The site on this acetyltransferase posed a mixed chemical problem: an antibody Fv had to cover aromatic and aliphatic side chains while also accommodating loops rich in aspartate, whose charges are costly to remove from water. All structures and binding outcomes described here came from computational prediction, and none was measured.

Target sequence: MATPPGSPDPHGPGGSSHRLRLEKVTPDNIDAAIALKVGPGQERFVSPVVKSLAEAYVHPATAWPRLVYDGDELVGFVMAFFDIRFNPDDPDDRPRSGLWRLNIGHGRQGRGYGRFAVDAVRAEIRRRGGSRVTVTWAEGEGGPEPFYLRLGFRRTGEISGDQVVGELDLAGA

Starting Fv: VH: QVQLQESGPGLVKPSQTLSLTCSFSGFKFINMFFFPGWIRQPSGKGLEWLAYINGLGSEYYNPSLKSRLTISKDTSKNQVSLKITSVTAADTAVYFCARIGVNIFSYWGQGTLVTVSS VL: DIQMTQSTSSLSASVGDRVTITCRASQRINKRLAWYQQKPGKAVKLLIYYASKLRSGVPSRFSGSGSGTDYTLTISSLQQEDFATYFCQQHYSARLTFGQGTKLEIK

Predicted starting complex, target first:
């Protein structure tokens, strides 16, 4: 779905990216995960975590939900999807994997958390043999398009429902 | 062997609610990119999309009709339903269920005629 | 809304003829155009998408072309079974719109 607004922040030379990690959702962290809120006015661009976990429950082979931690602090949520045909009636439309949800906690944007989450999804897709990352996002003022464009995604020109389809090729650099 | 079949009342009186059901099979996965939906064609006229819903429950409506339309999904029955409230003679049409992917309607049912008449 | 216009509502032709049906969009749609065939009593069939990509199972006598705002469907040698109504549809925007249709009739 859509990501919270915020660009990766190149400002942060003293921070340690070694503290950033993904964790699975567990009984010990699920209440904190569900309580994670994006900023005011951003709810229209991304589903709440509880909805994403319900979606993951019914799609266990294709959904990959993870929490983003900075040290002991829960700062975000990301969910990938794997091997989905966007247009199953087109034999040339190969299965796609990509970013389904990205929620960065309110007040935590601009600290590199979104880039970390997307990079982790890229790595997992690459590990699974994928050659591209697909994302969809809602259009609108204050929405996530600038973030995805800065990360190197481009619009494919496709629309799925009311969402723009974007793509990042993993073969480059 | 994708199959879609429409079911409807045939005749509806003005001011009542029109209810339609689409039964589908042969879809291996219903998810955020596979949308059963509804299109209609009044006699001798063009096609008009009405609504579609993805497997996750996100609903998309034609804005000119949105206030009268409700689409819903019953995953246990592989069915999608459409309601149109406050019907008039202008709602007389053949109603089609179709599957949409990236906004292309790849499979259609045969259609069901609904006549709005007293 | 993107209006789709098929300026010819009805077209007469004979078996063996080359037939061209046109469709114009009210704005550029970057080849996001589909063509459908509708026969009485039968399910509508998708023929072409992305302006020129032939759906699997559609006879090769059907082809599509065009760019910008102007698109065509061509049947290179008309067969008896091709007498039908043909619709274009833009798949460029989320608010989907169709042309009014062109009925292809036996001369």
């Amino acid at each position: 779905m859509a990501t919270p607004p915020g660009s990766p922040d190149p400002h942060g030379p003293g921070g340690s990216s070694h503290r950033l990690r993904l964790e699975k959702v567990t009984p010990d962290n699920i209440d904190a995960a569900i309580a994670l809120k994006v900023g005011p006015g951003q709810e229209r661009f991304v589903s709440p975590v509880v909805k994403s976990l319900a979606e993951a429950y019914v799609h266990p082979a294709t959904a990959w939900p993870r929490l983003v931690y900075d040290g002991d602090e829960l700062v975000g949520f990301v969910m990938a999807f794997f091997d989905i045909r966007f247009n199953p009636d087109d034999p040339d439309d190969r299965p796609r994997s990509g970013l389904w949800r990205l929620n960065i906690g309110h007040g935590r944007q601009g600290r590199g958390y979104g880039r970390f989450a997307v990079d982790a999804v890229r790595a997992e897709i690459r590990r699974r043999g994928g050659s591209r990352v697909t994302v969809t996002w809602a259009e609108g003022e204050g929405g996530p398009e600038p973030f995805y464009l800065r990360l190197g995604f481009r619009r494919t020109g496709e629309i799925s429902g009311d969402q723009v389809v974007g793509e990042l090729d993993l073969a480059g650099a | 062997q994708v199959q879609l079949q429409e079911s409807g009342p045939g005749l509806v009186k003005p001011s009542q609610t029109l209810s339609l059901t689409c039964s589908f099979s042969g879809f291996k996965f219903i998810n955020m990119f596979f949308f059963p939906g509804w299109i209609r064609q009044p006699s001798g006229k063009g096609l008009e999309w009405l609504a579609y819903i993805n497997g996750l429950g996100s609903e998309y409506y034609n804005p000119s009709l949105k206030s009268r339309l409700t689409i819903s999904k019953d995953t246990s029955k592989n069915q999608v339903s459409l309601k149109i409230t406050s019907v008039t003679a202008a709602d007389t049409a053949v109603y089609f269920c179709a599957r949409i992917g990236v906004n292309i309607f790849s499979y259609w049912g045969q259609g069901t005629l609904v006549t709005v008449s007293s | 809304d993107i209006q789709m216009t098929q300026s010819t509502s009805s077209l007469s032709a004979s078996v063996g003829d080359r037939v061209t049906i046109t469709c114009r969009a009210s704005q550029r749609i970057n080849k996001r155009l589909a063509w459908y065939q509708q026969k009485p009593g039968k399910a509508v069939k998708l023929l072409i998408y992305y302006a020129s990509k032939l759906r699997s199972g559609v006879p090769s006598r059907f082809s599509g072309s065009g760019s910008g705002t102007d698109y065509t469907l061509t049947i290179s040698s008309l067969q008896q079974e091709d007498f039908a109504t043909y619709f274009c549809q833009q798949h460029y925007s989320a608010r989907l719109t169709f042309g009014q249709g062109t009925k292809l009739e036996i001369k």

Residues were numbered sequentially along each chain, without an antibody numbering scheme. Each step was made on, and compared with, the best design so far, called the template.

The first step introduced heavy-chain Phe33Pro in CDR-H1, where the phenylalanine lay against target Phe81, Ile84 and Phe86. The substitution was predicted to be deleterious and was dropped. The variant could not be placed reliably on the target, so contacts offered no explanation, although proline may have restricted the loop's backbone unfavorably.

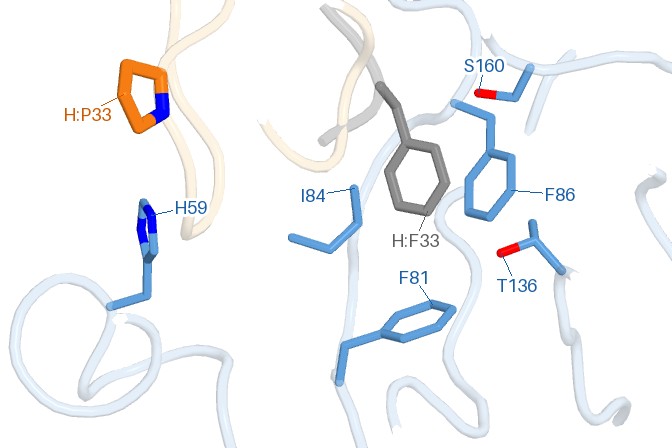
Heavy-chain Phe33Pro is overlaid on the template's pose near target Phe81, Ile84 and Phe86, with the old side chain gray, the new one orange and target residues blue. The close-ups each come from a single predicted structure, whose polar contacts are dashed; the text goes by what most predictions agree on, which may be fewer bonds.

The second step combined heavy-chain Phe33Asp and Phe34Trp, replacing the same ring and its neighbor, which rested on target Pro88. This variant was expected to be a weaker binder, and the template was retained. No dependable pose emerged. A carboxylate facing a hydrophobic patch or an oversized indole could have been responsible.

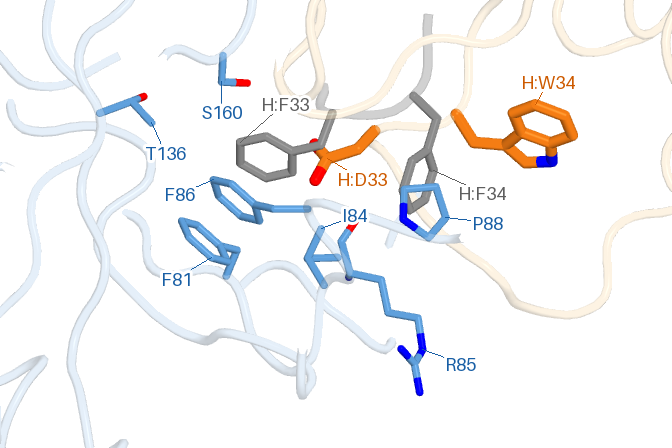
Heavy-chain Phe33Asp and Phe34Trp are shown with target Phe81, Ile84, Phe86 and Pro88.

The third step paired heavy-chain Phe33Ala with Val102Leu in CDR-H3, where the valine touched target Phe86 and Asn87. The modelled interface improved greatly, and the variant became the template. Ala33 made no stable contact, while Leu102 kept the valine's partners and also reached target Glu158. The longer side chain may have filled this space better, and alanine may have left its neighbors room to settle, but neither substitution was tested alone.

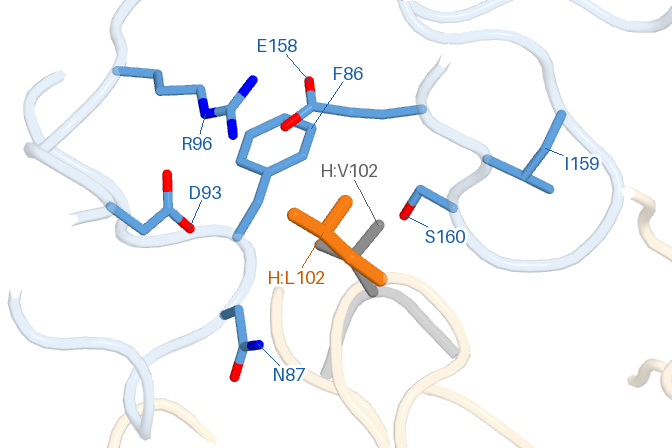
Heavy-chain Val102Leu is shown among target Phe86, Asn87 and Glu158.

The fourth step made heavy-chain Ile30Asp and Met32Phe in CDR-H1. Ile30 had no persistent partner, whereas Met32 now contacted target Met1, Phe81, Ile84 and Trp100. The pair was predicted to be beneficial and was carried forward. Phe32 packed against target Phe81, Ile84 and Trp100, and Asp30 formed no lasting contact in this model. A rigid ring plausibly suited the aromatic patch, though a more polar residue at position 30 may also have contributed.

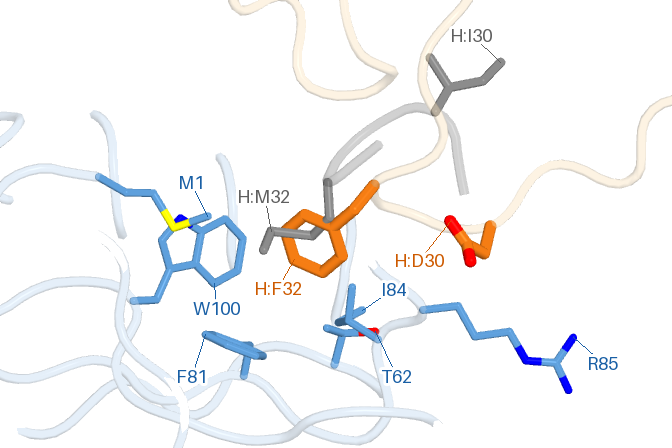
Heavy-chain Met32Phe and Ile30Asp appear with target Met1, Phe81, Ile84 and Trp100.

In the fifth step, heavy-chain Pro36Ile altered a CDR-H1 residue that had no consistent contact with the target. It was expected to enhance affinity and entered the template. Ile36 did not engage the target either, but heavy-chain Phe35 gained packing against target Ser160 and Gly161, while heavy-chain Tyr60 lost its contact with that glycine. The effect was probably indirect, with the replacement of proline letting the adjacent ring shift.

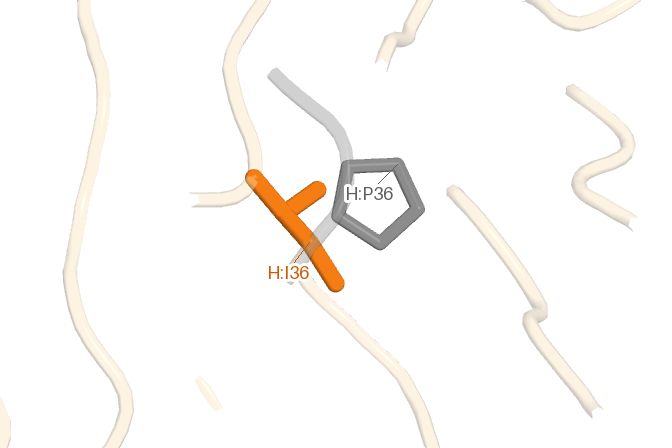
Heavy-chain Pro36Ile is shown with no target residue near enough to be drawn.

The sixth step, heavy-chain Tyr107Phe, removed the hydroxyl from a CDR-H3 ring lying against target Asp89. It was predicted to be neutral and was not kept. Phenylalanine made the same contact, suggesting that the hydroxyl added little.

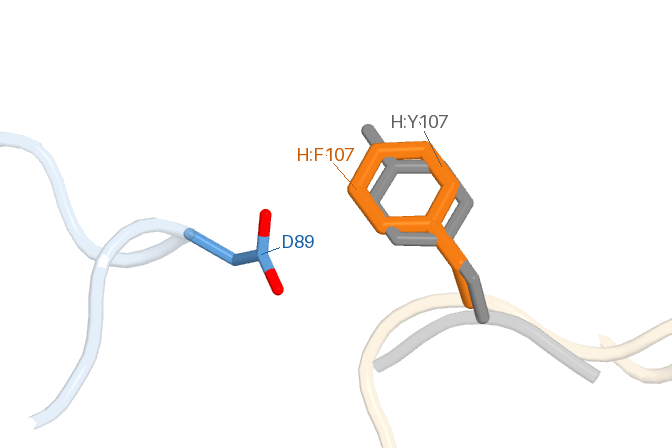
Heavy-chain Tyr107Phe is shown beside target Asp89.

The seventh step was heavy-chain Asn103Ser in CDR-H3. The asparagine touched target Ile159 and hydrogen-bonded to the backbone of target Gly161. Predicted affinity was essentially unchanged, so the template stood. Serine bonded to the Ile159 backbone instead, heavy-chain Tyr60 regained target Gly161, and heavy-chain Ser106 lost its hydrogen bond to target Asp89. These gains and losses may have cancelled.

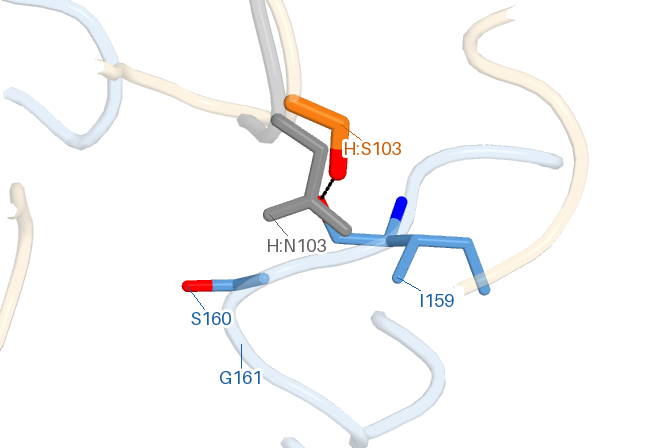
Heavy-chain Asn103Ser appears alongside target Ile159, Ser160 and Gly161.

The eighth step combined heavy-chain Phe32Asp and Gly101Lys. Phe32 sat against target Phe81, Ile84, Phe86 and Trp100, while Gly101 in CDR-H3 only grazed target Phe86 and Asn87. The modelled interface deteriorated sharply, and both substitutions were discarded. The variant's position on the target was uncertain. Exchanging a well-packed ring for a charge was one likely cost, and fitting lysine into a glycine's space was another, but the two could not be separated.

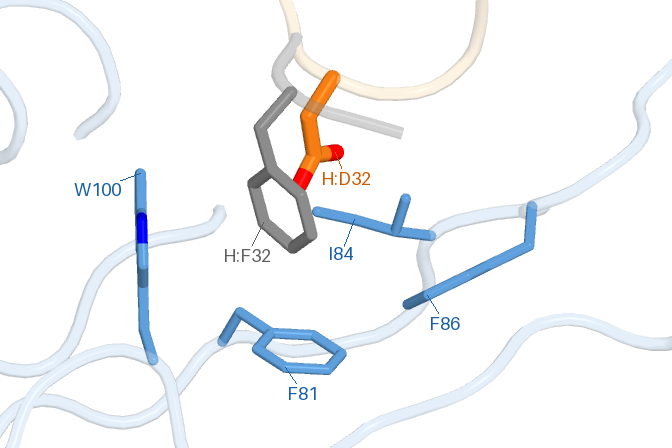
Heavy-chain Phe32Asp is overlaid on the template's pose with target Phe81, Ile84, Phe86 and Trp100.

The ninth step, heavy-chain Phe34Tyr, added a hydroxyl to the ring that met target Pro88. The variant was expected to bind about as well as the template, which was kept. Tyrosine still rested on the proline, and its hydroxyl apparently found no useful partner.

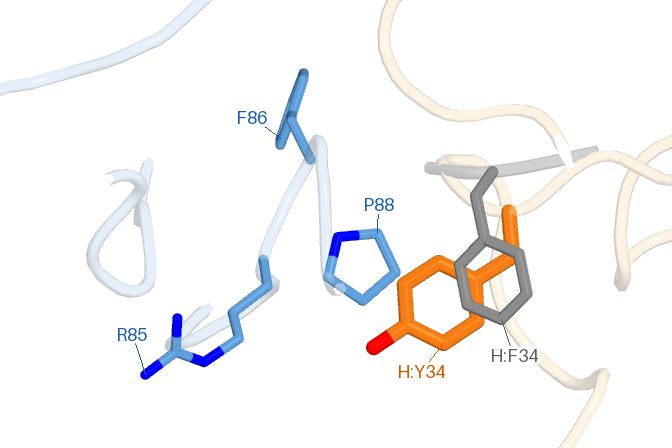
Heavy-chain Phe34Tyr is shown with target Arg85, Phe86 and Pro88.

In the tenth step, heavy-chain Tyr107Asn replaced the ring beside target Asp89 with a small amide. The substitution was predicted to be neutral and was not adopted. Asn107 only brushed the aspartate, which gained a salt bridge with light-chain Arg55. Either the ring contributed little or the new ion pair compensated for its loss.

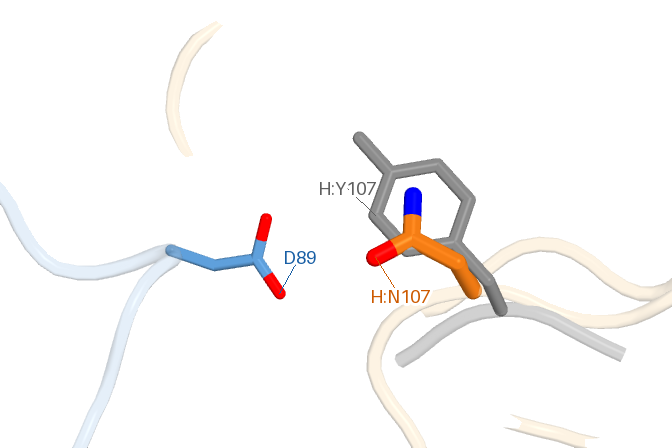
Heavy-chain Tyr107Asn appears next to target Asp89.

The eleventh step, heavy-chain Phe34Leu, exchanged the ring on target Pro88 for a branched aliphatic group. This variant was expected to be a stronger binder and became the template. Leucine kept the same partner, so the contacts alone did not explain the gain. Since tyrosine had been neutral and tryptophan belonged to a deleterious pair, a smaller hydrophobic residue may simply have fitted more comfortably.

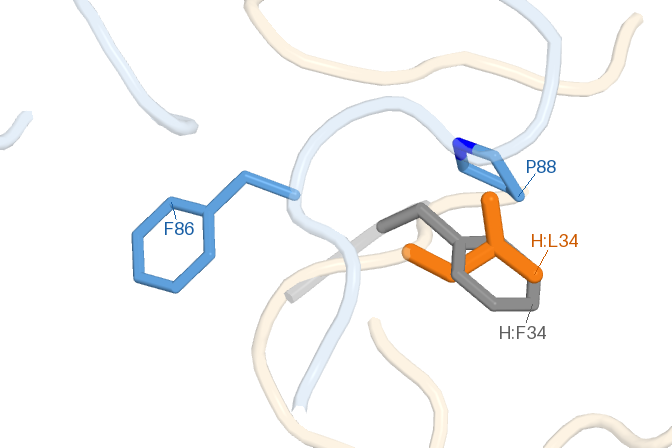
Heavy-chain Phe34Leu is shown near target Phe86 and Pro88.

The twelfth step introduced heavy-chain Asn103Glu, where the asparagine still contacted target Ile159 and bonded to the backbone of target Gly161. The modelled interface neither improved nor deteriorated, and asparagine was retained. Glutamate preserved both interactions, and heavy-chain Tyr60 again reached Gly161. As with serine, the target's backbone seemed able to accommodate a different polar partner.

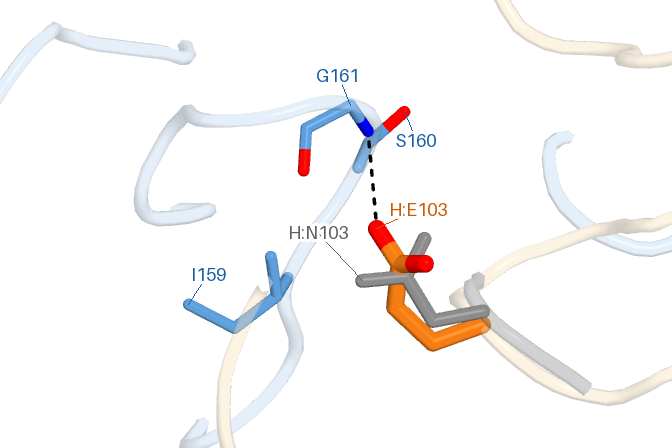
Heavy-chain Asn103Glu is shown with target Ile159, Ser160 and Gly161.

The thirteenth step joined heavy-chain Asp30Thr with light-chain Lys53Arg in CDR-L2. By now Asp30 lay against target His59 and hydrogen-bonded to it through its own backbone. Lys53 formed salt bridges with target Asp90 and Asp92 and packed against the latter. The pair was predicted to be neutral and was set aside. The backbone bond and salt bridges survived, but the packing at both positions was lost, as was that of heavy-chain Leu56 on target His59. Preserving the polar interactions was apparently sufficient.

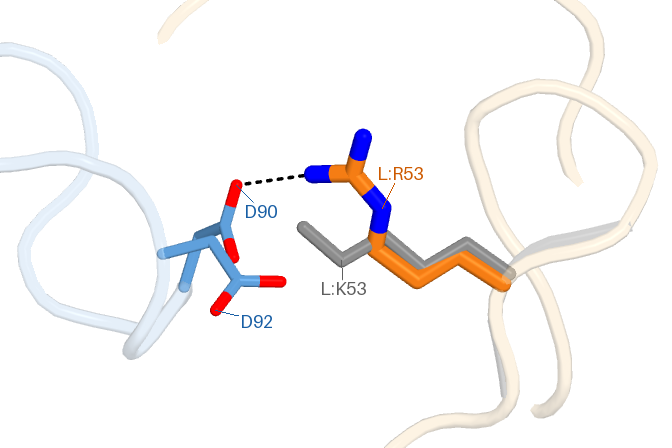
Light-chain Lys53Arg appears with target Asp90 and Asp92.

The fourteenth step combined heavy-chain Asp30Asn, at the contact with target His59, and light-chain Ala94Pro in CDR-L3, where alanine touched target Asp162. Little change in affinity was expected, and the template stayed in place. Asn30 kept the backbone hydrogen bond without the packing, while Pro94 touched target Ile159 as well as Asp162. These differences may have been minor or may have offset each other.

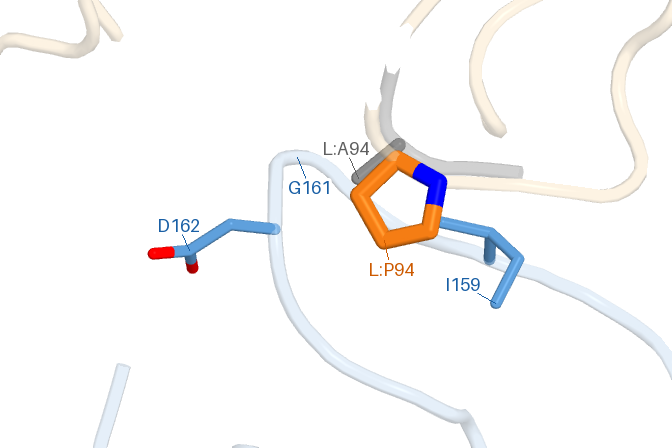
Light-chain Ala94Pro is shown near target Ile159, Gly161 and Asp162.

The best design overall was the template from the eleventh step, carrying heavy-chain Ile30Asp, Met32Phe, Phe33Ala, Phe34Leu, Pro36Ile and Val102Leu. It was expected to be a much stronger binder than the starting Fv, and its interface was predicted with confidence.

Final Fv: VH: QVQLQESGPGLVKPSQTLSLTCSFSGFKFDNFALFIGWIRQPSGKGLEWLAYINGLGSEYYNPSLKSRLTISKDTSKNQVSLKITSVTAADTAVYFCARIGLNIFSYWGQGTLVTVSS VL: DIQMTQSTSSLSASVGDRVTITCRASQRINKRLAWYQQKPGKAVKLLIYYASKLRSGVPSRFSGSGSGTDYTLTISSLQQEDFATYFCQQHYSARLTFGQGTKLEIK

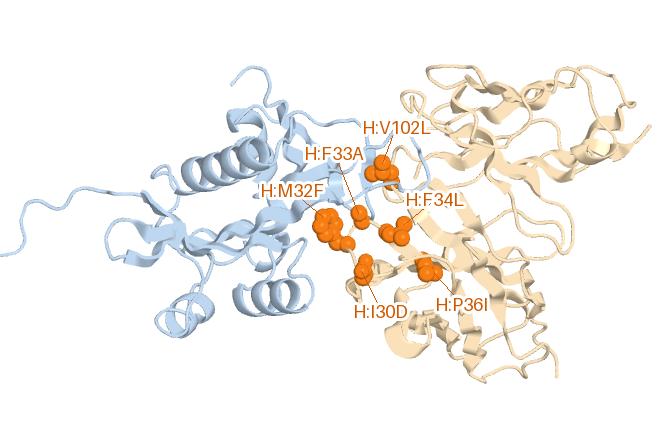
The whole final complex is shown with the target pale blue, the binder pale orange and side chains that differ from the start as orange spheres.

Taken together, the predictions favored well-fitted hydrophobic packing from the heavy chain. Its Phe32 covered target Phe81, Ile84, Phe86 and Trp100, and its small Ala33 and longer Leu102 both met target Phe86 in the final model, although each arrived in a paired substitution. Single substitutions supported heavy-chain Leu34 over an aromatic ring on target Pro88, and isoleucine over proline at heavy-chain position 36.

The favored designs also met the acidic loop with positive charge, placing heavy-chain Arg99, which was never varied, against target Asp89 and a basic residue at light-chain position 53 against target Asp90 and Asp92. Heavy-chain positions 30 and 103 tolerated several polar side chains, and heavy-chain position 107 did not require a ring. The predictions disfavored proline at heavy-chain position 33, as well as the combinations that brought charge to heavy-chain positions 32, 33 or 101, beside the target's hydrophobic patch.